Editing a minibinder against a Ktedonobacter response regulator receiver protein

The target is a response regulator receiver protein from Ktedonobacter.

Target sequence: MPNVYGPEDLTKQSRKTILVVEDDIHVGYFLAQALKEEVSYKVIFATDGLQALRMIRTVLPDLILLDYHLPHMDGFELIDHLRASTESEHIPVILISGNLPERLPKRKNVMYLKKPFELDALLQHVTDLLERSTPA

Starting binder: MSPREILRAALEGNSPASEFKAYRVLSRDATPGAIEEMKEYAEELSKKDERQARFVRALIKLLQ

In silico complex, binder last:
Amino acid sequence: MPNVYGPEDLTKQSRKTILVVEDDIHVGYFLAQALKEEVSYKVIFATDGLQALRMIRTVLPDLILLDYHLPHMDGFELIDHLRASTESEHIPVILISGNLPERLPKRKNVMYLKKPFELDALLQHVTDLLERSTPA
Amino acid sequence: MSPREILRAALEGNSPASEFKAYRVLSRDATPGAIEEMKEYAEELSKKDERQARFVRALIKLLQ
């Protein structure tokens, strides 16, 4: 895996961390590279929902970019797990799917992004959500 | 340019920038025919260079 952490930047007070959850490592790498190189965020990567939950226990990301289709646990199941814990219940999620249900369940702080998506729109959504979650 | 030509250019550029450029073009016109052409190209690549085939398949997954 490439280094998903960008260089240390002491001139920036704190760098936001994005968790990408995607079972295809090449898709994950593409997304991580875009986030790292075009918008300069720290990126950590998980290939399934259980790995994501384990990582969140040690590193709380500021945003989760999540593919709907994951092995063993779909994106909604993962979101429901996140919302069940006070430590992670507020983390914004962008859920990416090629096939969104006709009725989208209302979930707190979840943005849906339908495939195919404009790369610049994804990057803008990430930036907008991270600005809202910035500490005072 | 056809989906195959766009993908070939990205593979020749062999950089994140060339890959992002290819995605930006392909995502704007991801018709079923374009997707099928990409799948055919990935299958051709898999006979000689599985790494390149996996790149093309990743882009297909991002488009669908």
């Amino acid at each position: 895996m490439p280094n998903v952490y960008g260089p240390e930047d002491l001139t920036k007070q704190s760098r936001k961390t994005i968790l990408v959850v995607e079972d295809d490592i090449h898709v994950g790498y593409f997304l991580a590279q875009a986030l790292k190189e075009e918008v300069s965020y720290k990126v950590i990567f998980a290939t399934d929902g259980l790995q994501a939950l384990r990582m969140i226990r040690t590193v709380l990301p500021d945003l989760i970019l999540l593919d709907y289709h994951l092995p063993h646990m779909d994106g909604f199941e993962l979101i429901d797990h996140l919302r069940a814990s006070t430590e992670s219940e507020h983390i914004p999620v962008i859920l990416i799917s090629g096939n969104l249900p006709e009725r989208l369940p209302k979930r707190k702080n979840v943005m849906y992004l339908k495939k195919p998506f404009e790369l610049d729109a994804l990057l803008q959504h990430v930036t907008d959500l991270l600005e809202r979650s910035t500490p005072a | 340019m056809s989906p195959r030509e766009i993908l070939r250019a990205a593979l020749e550029g062999n950089s994140p920038a060339s890959e992002f450029k290819a995605y930006r073009v392909l995502s704007r016109d991801a018709t079923p025919g374009a997707i099928e052409e990409m799948k055919e190209y990935a299958e051709e690549l898999s006979k000689k260079d599985e790494r390149q085939a996996r790149f093309v398949r990743a882009l297909i997954k991002l488009l669908q």

All structures and binding outcomes here are computed predictions, not experimental measurements.

The first design, E19Q, Y23E and A58V, is set against the starting binder, and its predicted binding is inferior. The binder's Tyr23 lies against target Phe30, Phe117 and Leu119 and hydrogen bonds to the Phe117 backbone. Glu23 gives up Phe117 and bonds to the Leu119 backbone instead. A carboxylate probably suits this hydrophobic patch poorly, though the other edits may contribute. The start remains the incumbent.

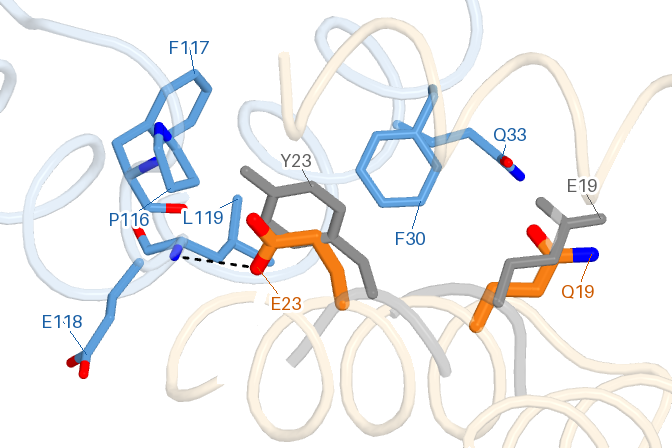
Y23E and E19Q, with old side chains gray, new ones orange, and target residues, including Phe30, Phe117 and Leu119, blue. Dashes in these pictures mark polar contacts in a single prediction; only those that persist from model to model count as bonds in the text.

With R24M, S27D and L59M, the design is predicted to be a far worse binder than the incumbent. It cannot be placed reliably on the target. One plausible cost is that methionine cannot reproduce the salt bridges from binder Arg24 to target Glu38 and Asp120.

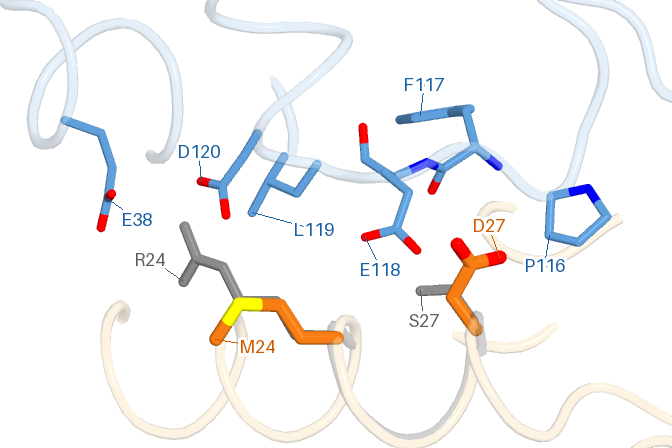
R24M and S27D, laid onto the incumbent's pose near target Glu38, Phe117 and Asp120.

Modeling suggests that, upon R28L, R54K, A58G and L63Y, the binder loses much of its affinity. Its placement is uncertain. Gly58 removes the methyl group that rests on target His26 and Val27, and may also loosen the binder's fourth helix.

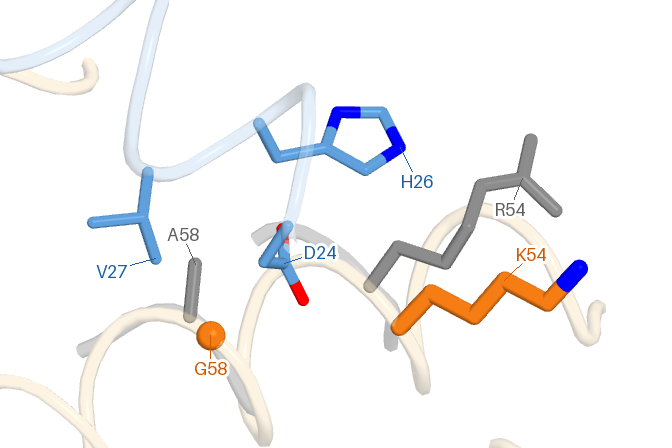
A58G and R54K beside target Asp24, His26 and Val27.

Set against the incumbent, E19V, R24V, R28Q and K61Y give greatly inferior predicted binding. The binder shifts position. Its Tyr61 still touches target Asp24 and Val27 but lacks the lysine's salt bridges to Glu22 and Asp23, and its Val24 likewise forms none. Losing charge pairing on both helices is a likely cause.

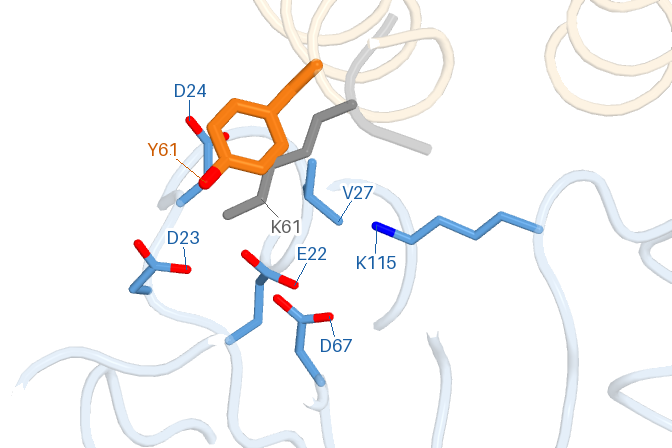
K61Y among target Glu22, Asp23, Asp24 and Val27.

F20A, R24E, R54K and L63E make a much poorer binder in the prediction. No dependable arrangement emerges. In the old pose, binder Glu24 would face target Glu38 and Asp120, presumably turning attraction into repulsion.

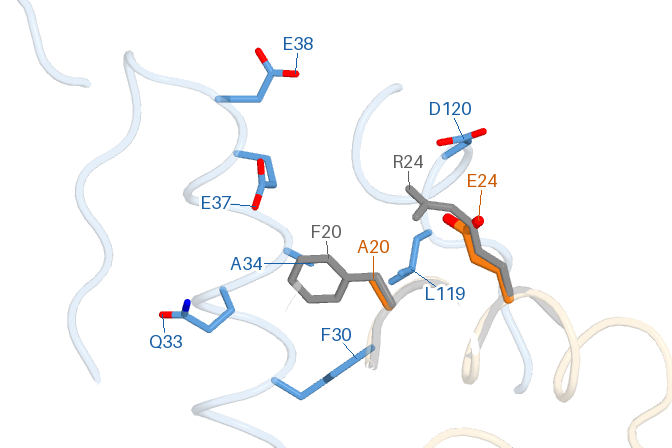
F20A and R24E near target Phe30, Glu38 and Asp120.

Upon E19R, F20A, S27V and R54N, the binder gains predicted affinity. Its Arg19 settles on target Phe30, Val27 meets target Pro116, and Asn54 hydrogen bonds to target His26. Together these may outweigh the hydrophobic contact surrendered by shrinking binder Phe20, but no edit is isolated. All four carry forward in the new incumbent.

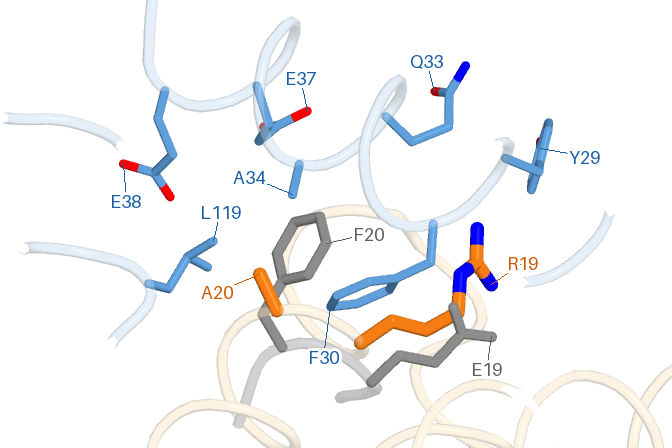
F20A and E19R near target Phe30, Gln33 and Ala34.

The design with A20I, Y23F, R24Y and L59S is compared with this incumbent, and its computed binding is far inferior. The pose is too uncertain to read. Chemically, the binder loses the Tyr23 hydroxyl that bonds to target Phe117, the Arg24 charge, and the Leu59 side chain that covers target Phe30.

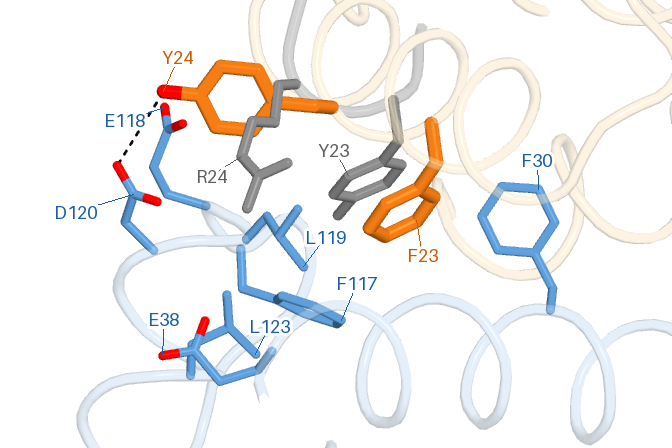
R24Y and Y23F near target Glu38, Phe117 and Asp120.

Y23M, N54Q, K61E and L62E are expected to make a far weaker binder. With no trustworthy pose, only the old contacts offer reasons. Binder Glu61 reverses a charge paired with target Asp24, and Glu62 puts an acid where leucine nestles among target Val27, Phe30, Leu31 and Phe117.

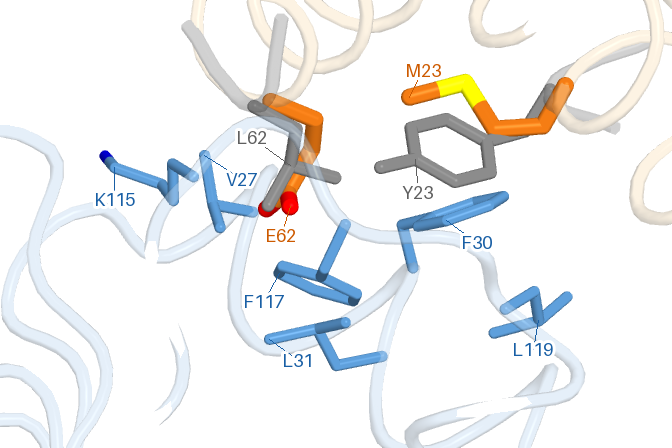
L62E and Y23M, laid onto the incumbent's pose near target Val27, Phe30 and Phe117.

Upon R24F, A58V and L63A, modeling suggests a large loss of affinity. The binder finds no convincing placement. Its Leu63 only grazes target Pro116, so losing the Arg24 salt bridges, or enlarging Ala58, seems the likelier cause.

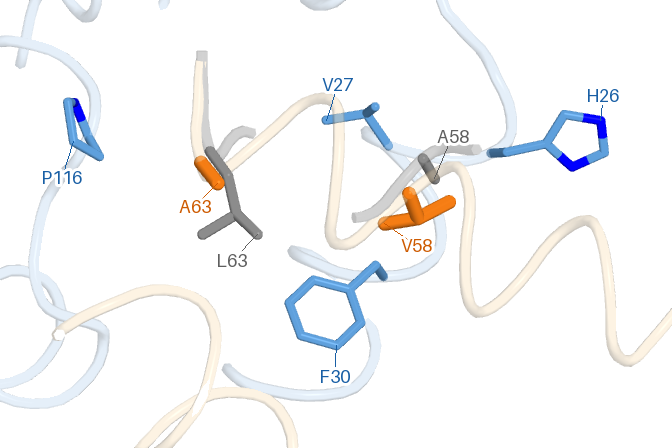
A58V and L63A near target His26, Val27 and Pro116.

Beside the incumbent, the Y23Q, R24F and L62Y design shows greatly inferior predicted binding. Its contacts cannot be assigned with confidence. The binder again lacks Tyr23 and Arg24, and Tyr62 may be too bulky for the space between target Val27, Phe30 and Phe117.

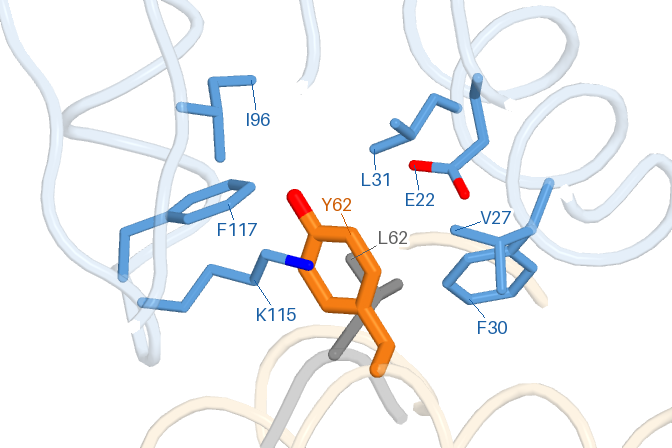
L62Y among target Val27, Phe30, Leu31 and Phe117.

With R19Y, A20R and A53V, the design is predicted to be a better binder than the incumbent. Where binder Ala20 hardly reaches the target, Arg20 stretches across target Phe30, Ala34 and Leu119 and forms salt bridges with target Glu37 and Glu38. Arginine's hydrocarbon stem and charged tip appear to suit a greasy patch with an acidic rim. Binder Tyr19 stays on target Phe30, Val53 makes no lasting target contact, and the unedited Phe55 now meets target His26 and Tyr29. This design becomes the incumbent.

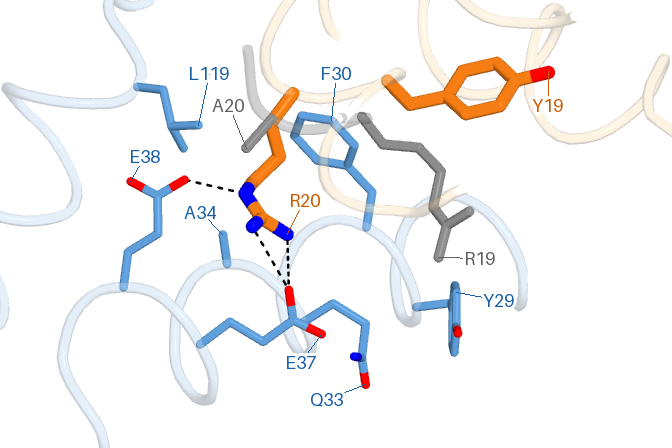
A20R and R19Y near target Phe30, Glu37 and Glu38.

Upon R20F, R24E, N54E and L62V, modeled affinity falls sharply. Binder Phe20 covers the hydrophobic patch but cannot pair with target Glu37 and Glu38, while Glu24 brings a like charge close to target Asp120. Binder Glu54 and Val62 keep their predecessors' partners, which points to electrostatics as the main cost.

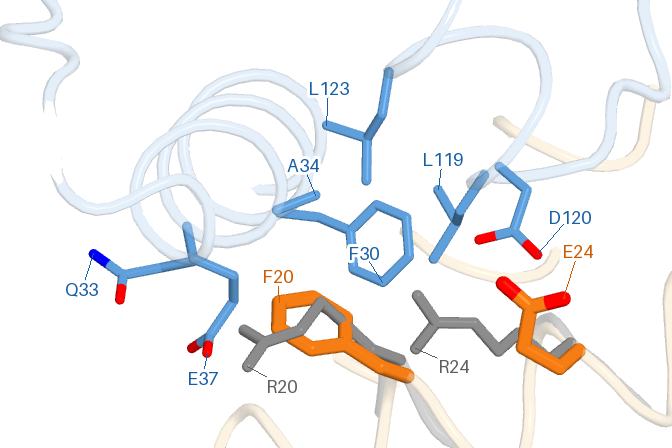
R20F and R24E near target Phe30, Glu37 and Asp120.

The R28K, A58V and L63I design is set against the incumbent, and its predicted binding is inferior. Binder Lys28 gains a salt bridge to target Glu118 and Val58 reaches target Phe30, while Ile63 stays peripheral. However, binder Phe55 leaves target His26 and Tyr29. The larger valine may disturb the seating of the fourth helix, though the contacts do not settle this.

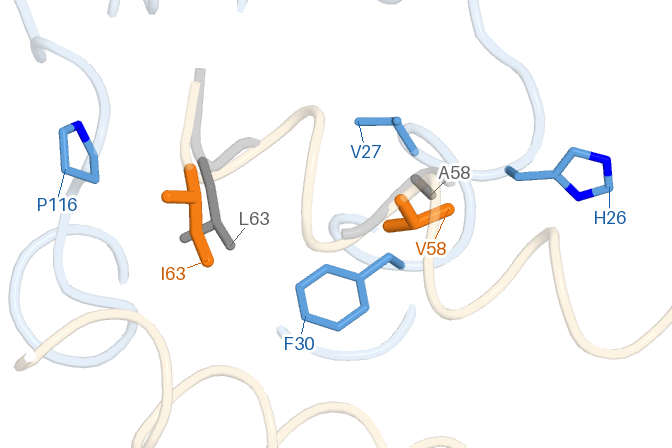
A58V and L63I near target His26, Phe30 and Pro116.

With R20N, Y23L, L62A and L63I, the design is predicted to be a much weaker binder than the incumbent. Its position on the target is unresolved. Binder Asn20 has no charge to offer target Glu37 and Glu38, Leu23 lacks the hydroxyl that bonds to target Phe117, and Ala62 is probably too small to fill the space beside target Val27 and Phe30.

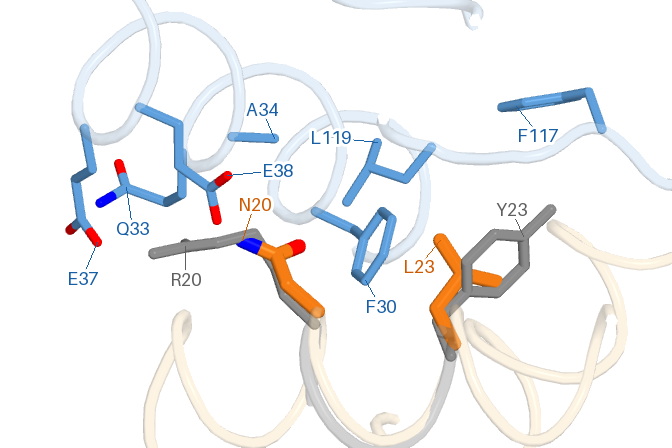
R20N and Y23L, laid onto the incumbent's pose near target Phe30, Glu37, Glu38 and Phe117.

R20A, K48R and D49G yield a worse binder than the incumbent, as computed. Binder Ala20 only brushes target Phe30 and Leu119 and forms no salt bridges, and binder Arg24 loses its pairing with target Glu38. Positions 48 and 49 have no stable target contact before or after, so this is the clearest evidence for Arg20, although indirect effects remain possible.

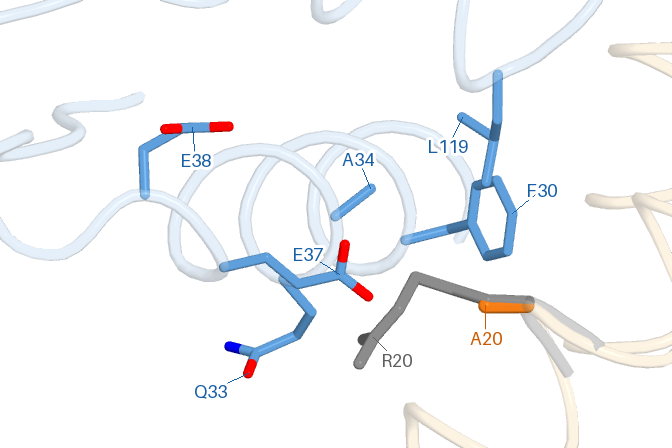
R20A near target Phe30, Glu37, Glu38 and Leu119.

Modeling suggests that P16M, Y23R, A30I and K61L cost the binder much of its affinity. The complex is poorly defined. Binder Leu61 cannot form a salt bridge with target Asp24, and Arg23 replaces an aromatic ring with a charged chain beside target Phe30 and Leu119. Either could matter.

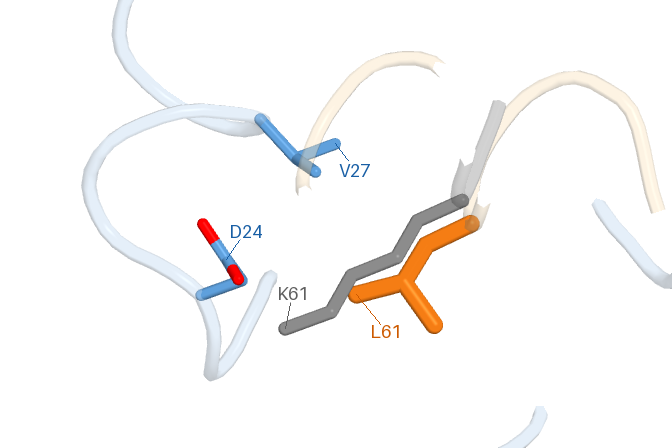
K61L, laid onto the incumbent's pose near target Asp24 and Val27.

Compared with the incumbent, the design with binder edits Y19R, R20H and E37A has inferior predicted binding. Its His20 keeps the hydrophobic contacts and hydrogen bonds to target Glu38, but this shorter, mostly neutral side chain forms no salt bridges, a probable cost. Binder Arg19 only skims target Phe30, and Phe55 loses target His26 and Tyr29. The binder's own position 37 stays out of the interface.

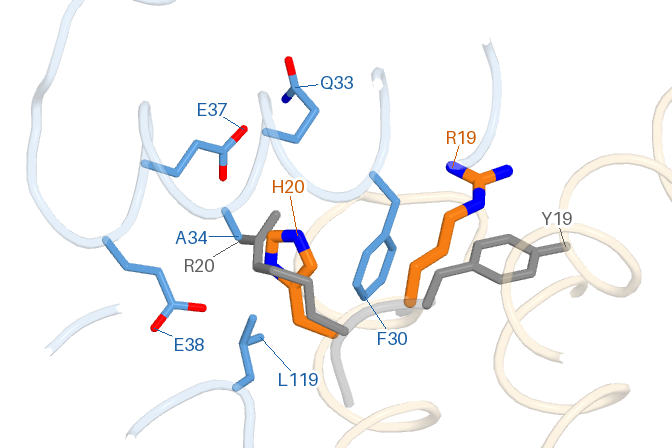
R20H and Y19R near target Phe30, Gln33 and Glu38.

The best design overall carries E19Y, F20R, S27V, A53V and R54N relative to the start, and is predicted to bind far better, with a confidently modeled interface.

Final binder: MSPREILRAALEGNSPASYRKAYRVLVRDATPGAIEEMKEYAEELSKKDERQVNFVRALIKLLQ

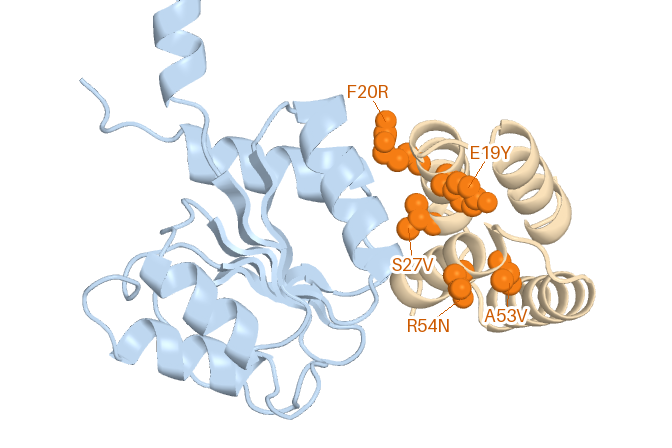
The final complex, with the target pale blue, the binder pale orange and side chains that differ from the start as orange spheres.

The predictions favor a binder that covers target Val27, Phe30, Phe117 and Leu119 with hydrophobic groups and meets the surrounding acids with long, positive side chains. On the binder's second helix, that means Arg20 for target Glu37 and Glu38, Arg24 for target Glu38 and Asp120, and Tyr23, with a ring for the patch and a hydroxyl for the target's Phe117 backbone. On the fourth helix, they favor Lys61 by target Asp24, leucines at 59 and 62, and a small Ala58. Binder Tyr19, Val27, Asn54 and Phe55 add supporting contacts.

The predictions disfavor acids at binder positions 23, 24, 61 and 62, uncharged replacements for Arg20, and glycine or valine at 58. Every design that replaces Arg24, Lys61 or Leu62 fares far worse, though always with other edits present, so their individual importance is inferred.